# Mutating an antibody against a Synechococcus DUF2555 protein

Near the end of the DUF2555 domain-containing protein from an unclassified Synechococcus, a phenylalanine sits in a tail crowded with aspartates and glutamates. The site considered here includes that tail, neighboring helices and loops, and the N-terminus.

The target sequence: MSATPITPERLAAFDEAAIAELAQRLDDDDYPNPFEALQDWHLIRALAIHRPELARPYVHLVDQEPFDEE

The starting antibody Fv: VH: EVQLVQSGAEVKKPGSSVKVSCKASGGTFRNSAFSWVRQAPGQGLEWMGVILILWDYVNYAQKFQGRVTITADESTSTAYMELSSLRSEDTAVYYCARTPMESREGASWGQGTLVTVSS VL: NFMLTQPHSVSESPGKTVTISCTRSSGKKIGRNLQWYQQRPGSAPTTVIYEYKKRSSGVPDRFSGSIDSSSNSASLTISGLKTEDEADYYCQSSETRKYYSVFGGGTKLTVL

This is the structural model for those sequences.
């Protein structure tokens, strides 16, 4: 239940359906707790860096930080 | 299982600062969010801010931005809330609440710390 | 930001069932990040329900939580009311993407 590692293998396994599901969860923003939201946000960011062709339709989600930073 | 023990009651003058501690025992400190919530006499609960320990990030309610500082010390498993430029309307009981990263239990609450601001 | 609205007070007799509502202001729909806290006079709050329907450890199963999307509200239902249930009850929710937490105004439950 703790944060699941974001590995190259995990990123490589994403297909169009998987990233669409991830994007839908981020867009809905109906997470039971902030830790799950943060995990998905890190995941879409990693996909934007390492799988940019797959993430291109969803770049607008990458710019939305889940927390204020100092 | 997780217990939160807060520092004792304080009487403060207007314009001063107060720092309330919240020591956690049991459970993991790092995989937690610590929220600070206050309650003025006869009033409801008011969220002040949160620290997410794993990411060392804080967020504050707009009302308190600039006057509140929330920190944590992993070595002592203690969260802190400091409120500066105290006014009489800051008289309240201040609570810490710990929310675990895992979805297996709800928040645990400290016993509360009464801060009285009077001249 | 958003608001959570609760009735100021509710009352019901021992053994009966009461429901306390928590309505989210316009904007996003009420969701799974929804908690219920019980606060007895002179005491710190304790968690009754987290993640809209899950009971905290030690909370009797006569306490239950639910969400109604059509009214954009959550409900805390207490069946088999006991005098020990007399307390203030608060709902609370957080925006998970840009963390910001909101409490409802609280509901005083009288059991008599």
């Amino acid at each position: 239940m703790s944060a699941t590692p974001i590995t190259p293998e995990r990123l490589a396994a994403f297909d169009e359906a998987a990233i669409a599901e991830l994007a839908q969860r981020l867009d809905d923003d109906d997470y039971p707790n902030p830790f799950e939201a943060l995990q998905d946000w890190h995941l879409i960011r990693a996909l934007a860096i390492h799988r940019p062709e797959l993430a291109r339709p969803y770049v607008h989600l990458v710019d939305q930080e889940p927390f204020d930073e100092e | 299982e997780v217990q939160l023990v807060q520092s004792g009651a304080e009487v403060k003058k207007p314009g001063s600062s107060v720092k309330v501690s919240c020591k956690a025992s049991g459970g993991t400190f790092r995989n937690s969010a610590f929220s600070w919530v206050r309650q003025a006499p006869g009033q409801g609960l008011e969220w002040m801010g949160v620290i997410l320990i794993l990411w060392d990030y804080v967020n504050y309610a707009q009302k308190f931005q600039g006057r509140v500082t929330i920190t944590a010390d992993e070595s002592t498993s203690t969260a802190y809330m400091e409120l500066s430029s105290l006014r009489s309307e800051d008289t309240a009981v201040y609570y810490c609440a710990r929310t675990p990263m895992e979805s297996r239990e709800g928040a645990s609450w400290g016993q509360g710390t009464l801060v009285t601001v009077s001249s | 930001n958003f608001m959570l609205t609760q009735p100021h007070s509710v009352s019901e007799s021992p053994g009966k069932t009461v429901t306390i509502s928590c309505t989210r202001s316009s904007g996003k729909k009420i969701g799974r990040n929804l908690q219920w806290y019980q606060q007895r006079p002179g005491s710190a709050p304790t968690t009754v329900i987290y993640e809209y329907k899950k009971r905290s450890s030690g909370v009797p199963d006569r306490f239950s939580g639910s969400i109604d999307s059509s009214s954009n509200s959550a409900s805390l239902t207490i069946s088999g009311l006991k005098t020990e249930d007399e307390a203030d009850y608060y709902c609370q929710s957080s925006e998970t993407r840009k963390y910001y937490s909101v409490f409802g105004g609280g509901t005083k439950l009288t059991v008599l």

All structures and binding changes below came from computational modelling, and none was measured. Antibody residues carry H: for the heavy chain or L: for the light, numbered sequentially along each; target residues have no prefix. Each variant was built on, and compared with, the best design so far, called the working design.

## Tyrosine in place of H:Trp55

H:Trp55, in CDR-H2, had no assignable contacts because the starting antibody could not be placed reliably on the target. Tyrosine was predicted to be advantageous and entered the working design. It lay against Leu38 and Phe67, suggesting that the smaller ring fitted this hydrophobic patch better.

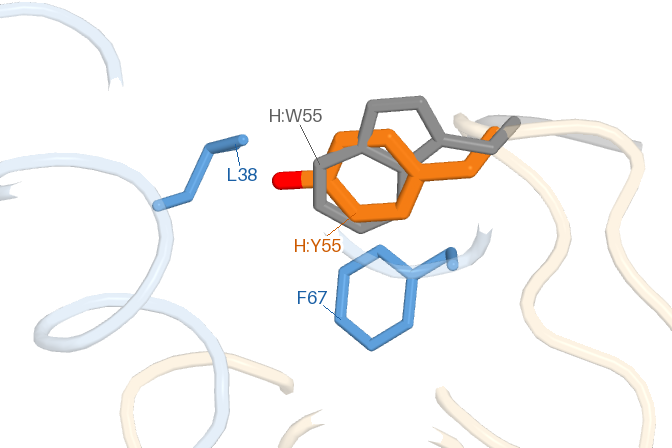
Tyrosine (orange) in place of H:Trp55 (gray), with target Leu38 and Phe67 (blue) and the old binder laid onto the new pose. Only one of the repeated predictions is pictured each time, with dashes for its possible hydrogen bonds; some don't hold up in repeat predictions, and the text doesn't count them.

## Leucine in place of L:Asn33

L:Asn33 of CDR-L1 rested against Pro32. The predicted effect of leucine was negative, so asparagine stayed. No reliable pose emerged, but since the two side chains are similar in size, the polar amide may have mattered.

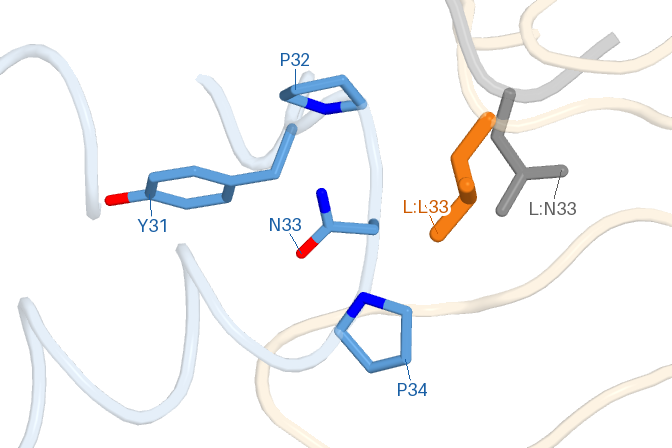
Leucine in place of L:Asn33, beside target Tyr31, Pro32, Asn33 and Pro34.

## Tryptophan in place of H:Tyr55, serine in place of H:Glu102

H:Tyr55 touched Leu38 and Phe67, while H:Glu102 in CDR-H3 met Phe35. Together, the mutations were predicted to destabilize the complex and were dropped. The pose became uncertain again. Restoring tryptophan could explain that, although serine's part was not isolated.

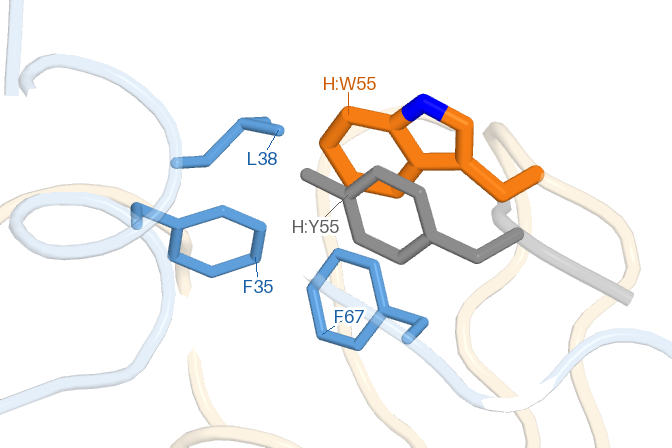
Tryptophan in place of H:Tyr55, with target Phe35, Leu38 and Phe67.

## Tyrosine in place of H:Met101, histidine in place of L:Gly31

H:Met101 in CDR-H3 contacted Pro34 and Phe67, and L:Gly31 in CDR-L1 grazed Asp30. This pair was predicted to be damaging and was set aside. Both mutations added bulk, but without a dependable pose, crowding remained a guess.

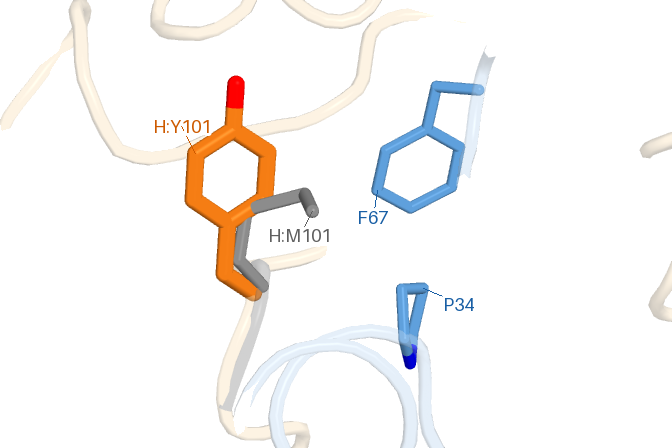
Tyrosine in place of H:Met101, laid onto the earlier design's pose near target Pro34 and Phe67.

## Leucine in place of H:Val58

H:Val58 in CDR-H2 only brushed Glu69. Leucine was predicted to be tolerated, leaving the working design unchanged. It found no lasting partner, and a backbone hydrogen bond between L:Arg97 and Phe67 disappeared. The position seemed peripheral.

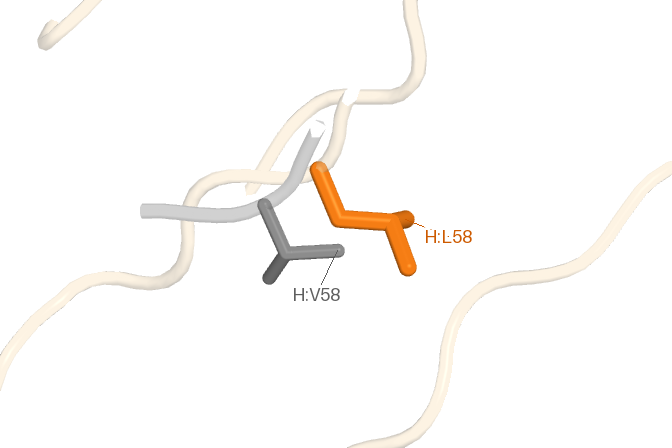
Leucine in place of H:Val58, with no target residue close enough to draw.

## Arginine in place of H:Tyr57

The ring of H:Tyr57, also in CDR-H2, leaned on Phe67. Arginine was predicted to stabilize the complex greatly and was carried forward.

The new side chain lay along Pro66, where its positive charge probably suited the acidic tail. Elsewhere, L:Thr96 reached Pro34, bonded to the Tyr31 backbone, and held Asp29 through its own backbone instead of its side chain. The backbone bond from L:Arg97 to Phe67 was lost.

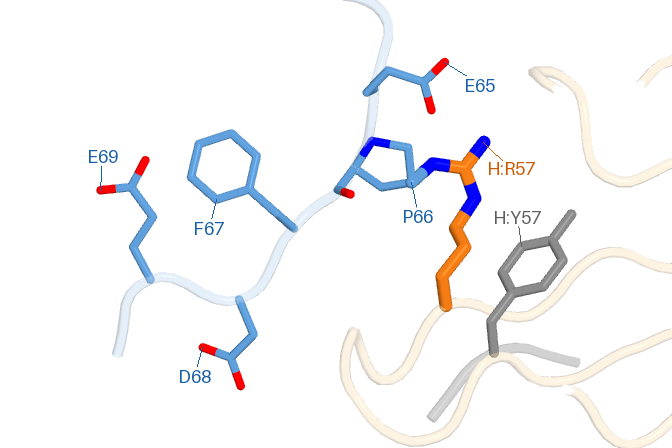
Arginine in place of H:Tyr57, alongside target Glu65 through Glu69.

## Glycine in place of L:Arg97

From CDR-L3, L:Arg97 packed against Leu26, Asp29 and Tyr31 and formed a salt bridge with Glu65. It also hydrogen-bonded to Gln64, to the Leu26 backbone and, through its own backbone, to Asp29. The predicted effect of glycine was strongly negative, and arginine was retained.

In a shifted pose, glycine offered only backbone bonds to Asp29 and Trp41. New heavy-chain contacts with Phe35 and His42 apparently could not replace a side chain spanning distant parts of the target sequence.

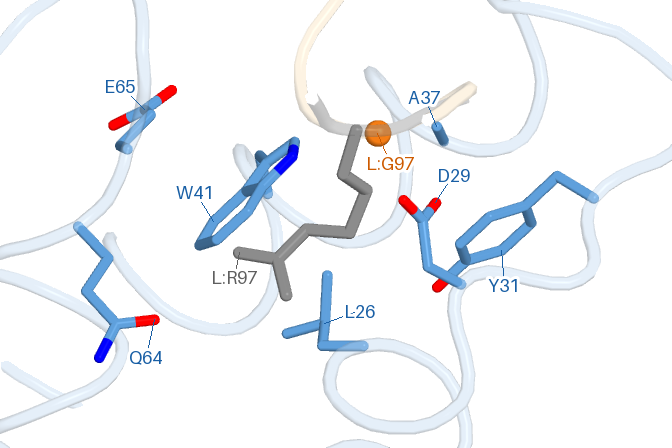
Glycine in place of L:Arg97, among target residues including Leu26, Asp29, Tyr31, Trp41 and Glu65.

## Aspartate in place of H:Arg104

H:Arg104 in CDR-H3 touched Met1 and hydrogen-bonded to its backbone. Reversing the charge had a neutral predicted effect, and the mutation was not kept. Aspartate made no persistent contact, implying that this link to the N-terminus contributed little.

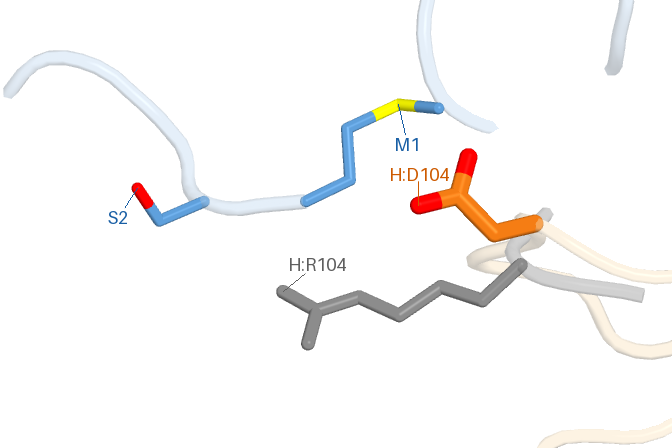
Aspartate in place of H:Arg104, near target Met1 and Ser2.

## Aspartate in place of L:Glu95

L:Glu95 in CDR-L3 made glancing contact with Asp29. Shortening it was predicted to be severely damaging, so glutamate remained. Aspartate had no steady hold on the target, and neighboring L:Thr96 lost its hydrogen bonds to Asp29 and Tyr31. The glutamate's own contact did not explain so large an effect; it may have helped position the loop.

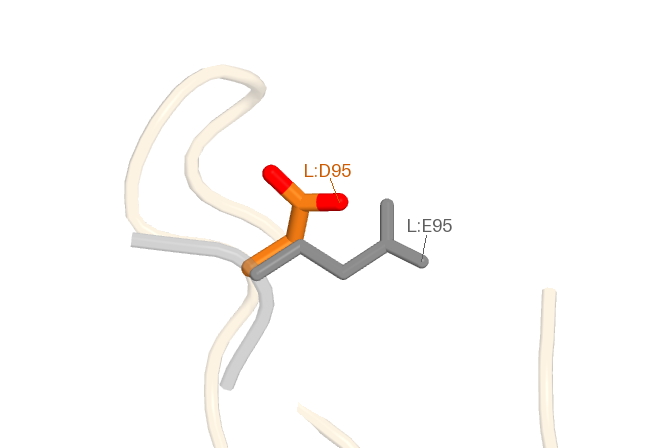
Aspartate in place of L:Glu95, with the old binder laid onto the new pose and no target residue near enough to show.

## Leucine in place of H:Pro100, glycine in place of L:Tyr99

H:Pro100 in CDR-H3 had no consistent target contact, whereas L:Tyr99 in CDR-L3 sat against Pro34 and Pro66. The predicted effect was positive, and both mutations joined the working design.

Leucine just reached Phe35 and glycine skimmed Phe67, but the pose moved. H:Ala33 now met Phe35, H:Val50 met Phe67 and H:Leu52 met Pro34, while some contacts lapsed, including that of H:Tyr55 with Phe67. Removing a ring may have let the target settle differently, though neither mutation could be credited alone.

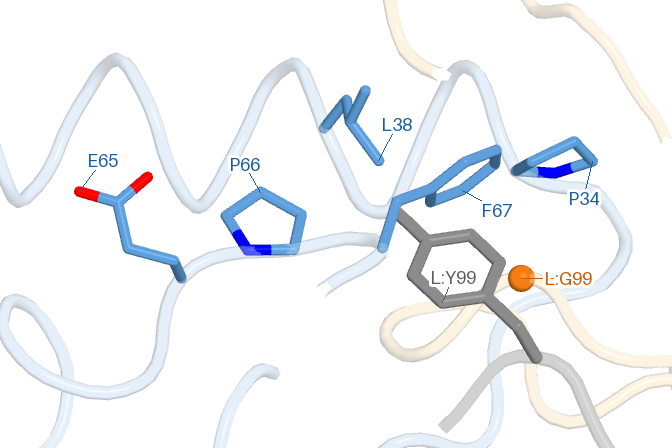
Glycine in place of L:Tyr99, with target Pro34, Leu38, Glu65, Pro66 and Phe67.

## Valine in place of H:Tyr55, leucine in place of L:Asn33

H:Tyr55 now contacted Leu38 and His42, and L:Asn33 both touched Pro32 and bonded to its backbone. The combination was predicted to destabilize the complex sharply and was discarded. No trustworthy pose remained. Leucine cannot form that side-chain hydrogen bond and valine lacks tyrosine's reach, so both may have contributed.

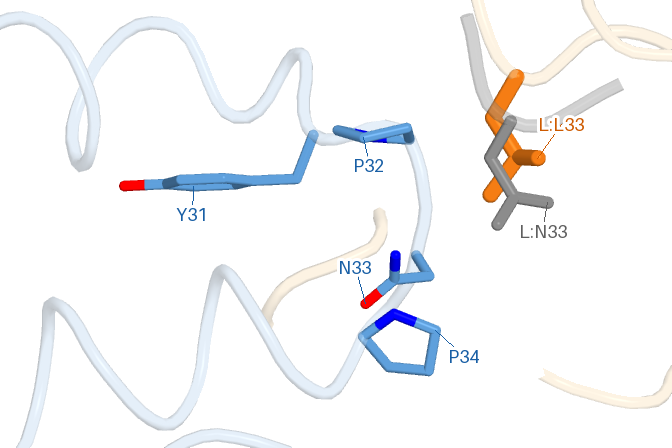
Leucine in place of L:Asn33, next to the target stretch from Tyr31 to Pro34.

## Valine in place of L:Arg97

L:Arg97 still engaged Leu26, Asp29, Tyr31 and Gln64, and again shared a backbone bond with Phe67. Valine was predicted to be highly damaging and went no further. It preserved contacts with Asp29 and Tyr31 but none with Leu26 or the tail, and H:Arg57 lost Pro66. As with glycine, the likely problem was the missing length and hydrogen-bonding tip.

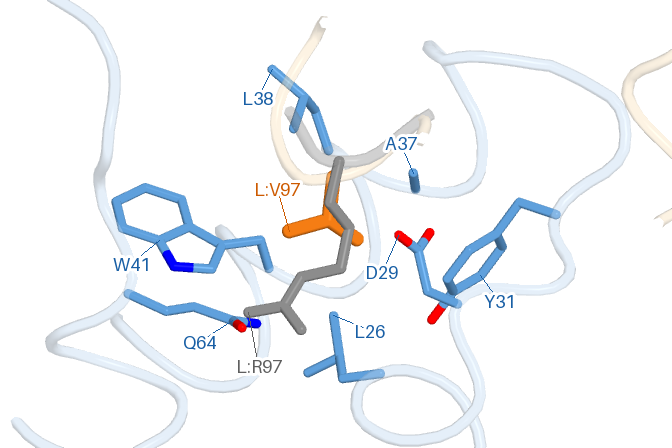
Valine in place of L:Arg97, amid target residues including Leu26, Asp29, Tyr31 and Gln64.

## Isoleucine in place of H:Leu100, methionine in place of H:Arg104

H:Leu100 lightly touched Phe35, and H:Arg104 rested on Met1. These mutations were predicted to be tolerated, and neither was adopted. Isoleucine kept the faint contact, methionine lay against target Asn33 and Phe35, and H:Asn59 and L:Lys28 gained interactions. The added contacts brought no clear predicted benefit.

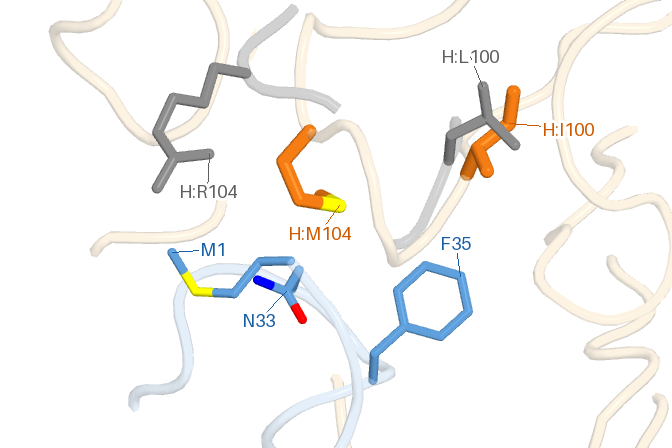
Isoleucine in place of H:Leu100 and methionine in place of H:Arg104, with target Met1, Asn33 and Phe35.

## Isoleucine in place of H:Thr99

H:Thr99 in CDR-H3 was marginally in contact with Phe35. With isoleucine, predicted stability hardly changed, so threonine stayed. The larger side chain packed against Pro34 and Phe35, but L:Arg32 lost its salt bridge to Asp30, perhaps cancelling any gain.

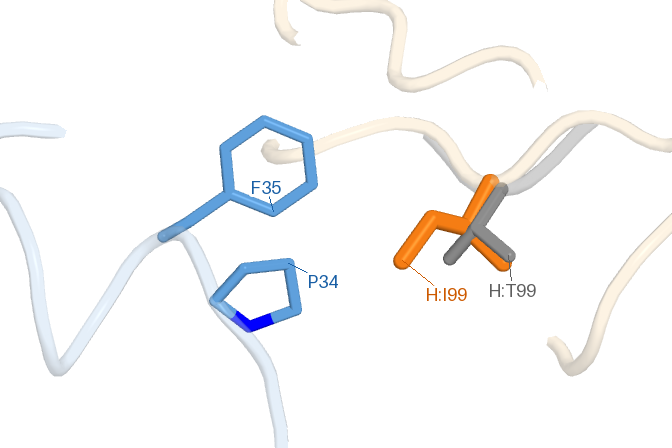
Isoleucine in place of H:Thr99, beside target Pro34 and Phe35.

## Alanine in place of L:Gly99

L:Gly99 scarcely reached Phe67. Adding a methyl group had a strongly negative predicted effect, and the working design kept glycine.

Alanine pressed against Phe67, while H:Val50 lost that ring and H:Arg57 lost Pro66. Tyrosine had fitted here in the earlier pose, so the need for space probably belonged to the newer arrangement of the tail.

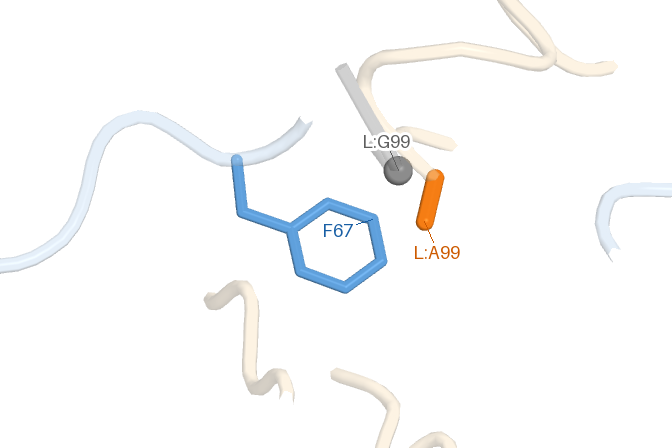
Alanine in place of L:Gly99, next to target Phe67.

## Glycine in place of H:Glu102

H:Glu102 by now only grazed Met1. Removing its side chain was predicted to be tolerated, and the variant was not carried forward. Glycine also brushed Met1, and H:Asn59 picked up Phe67. The glutamate appeared dispensable in this pose.

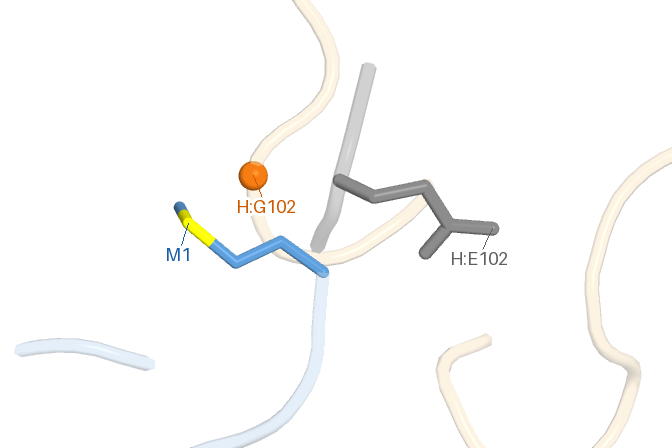
Glycine in place of H:Glu102, near target Met1.

## The resulting design

The best design overall combined H:Tyr55, H:Arg57, H:Leu100 and L:Gly99. Its interface was modelled with confidence, and the mutations together were predicted to be highly advantageous relative to the start.

Its sequence: VH: EVQLVQSGAEVKKPGSSVKVSCKASGGTFRNSAFSWVRQAPGQGLEWMGVILILYDRVNYAQKFQGRVTITADESTSTAYMELSSLRSEDTAVYYCARTLMESREGASWGQGTLVTVSS VL: NFMLTQPHSVSESPGKTVTISCTRSSGKKIGRNLQWYQQRPGSAPTTVIYEYKKRSSGVPDRFSGSIDSSSNSASLTISGLKTEDEADYYCQSSETRKGYSVFGGGTKLTVL

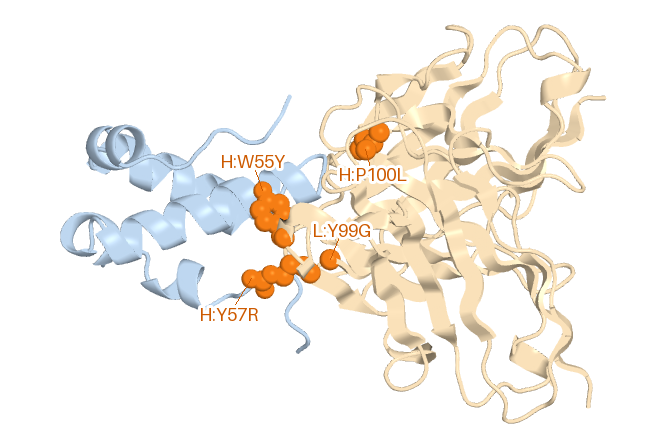
The whole final complex, with the target pale blue, the binder pale orange and side chains that differ from the start as orange spheres.

## What this target wants from a binder

The predictions favored hydrophobic cover for Pro34, Phe35, Leu38 and Phe67, supplied by H:Ala33, H:Val50, H:Leu52 and H:Met101, with H:Tyr55 preferred over tryptophan. Around that patch they favored long, positive side chains: H:Arg57 ended up paired with Glu65, and L:Arg97 linked Leu26, Asp29 and Tyr31 to the tail. The loop from Asp29 to Pro32 was met by polar partners, including L:Lys28, L:Arg32, L:Asn33 and L:Thr96.

The modelling argued against shortening L:Arg97 or L:Glu95, putting leucine in place of L:Asn33, or filling the space that L:Gly99 left beside Phe67 in the final pose. H:Val58, H:Thr99, H:Glu102 and H:Arg104 allowed more freedom, but extra contacts there offered no clear predicted advantage.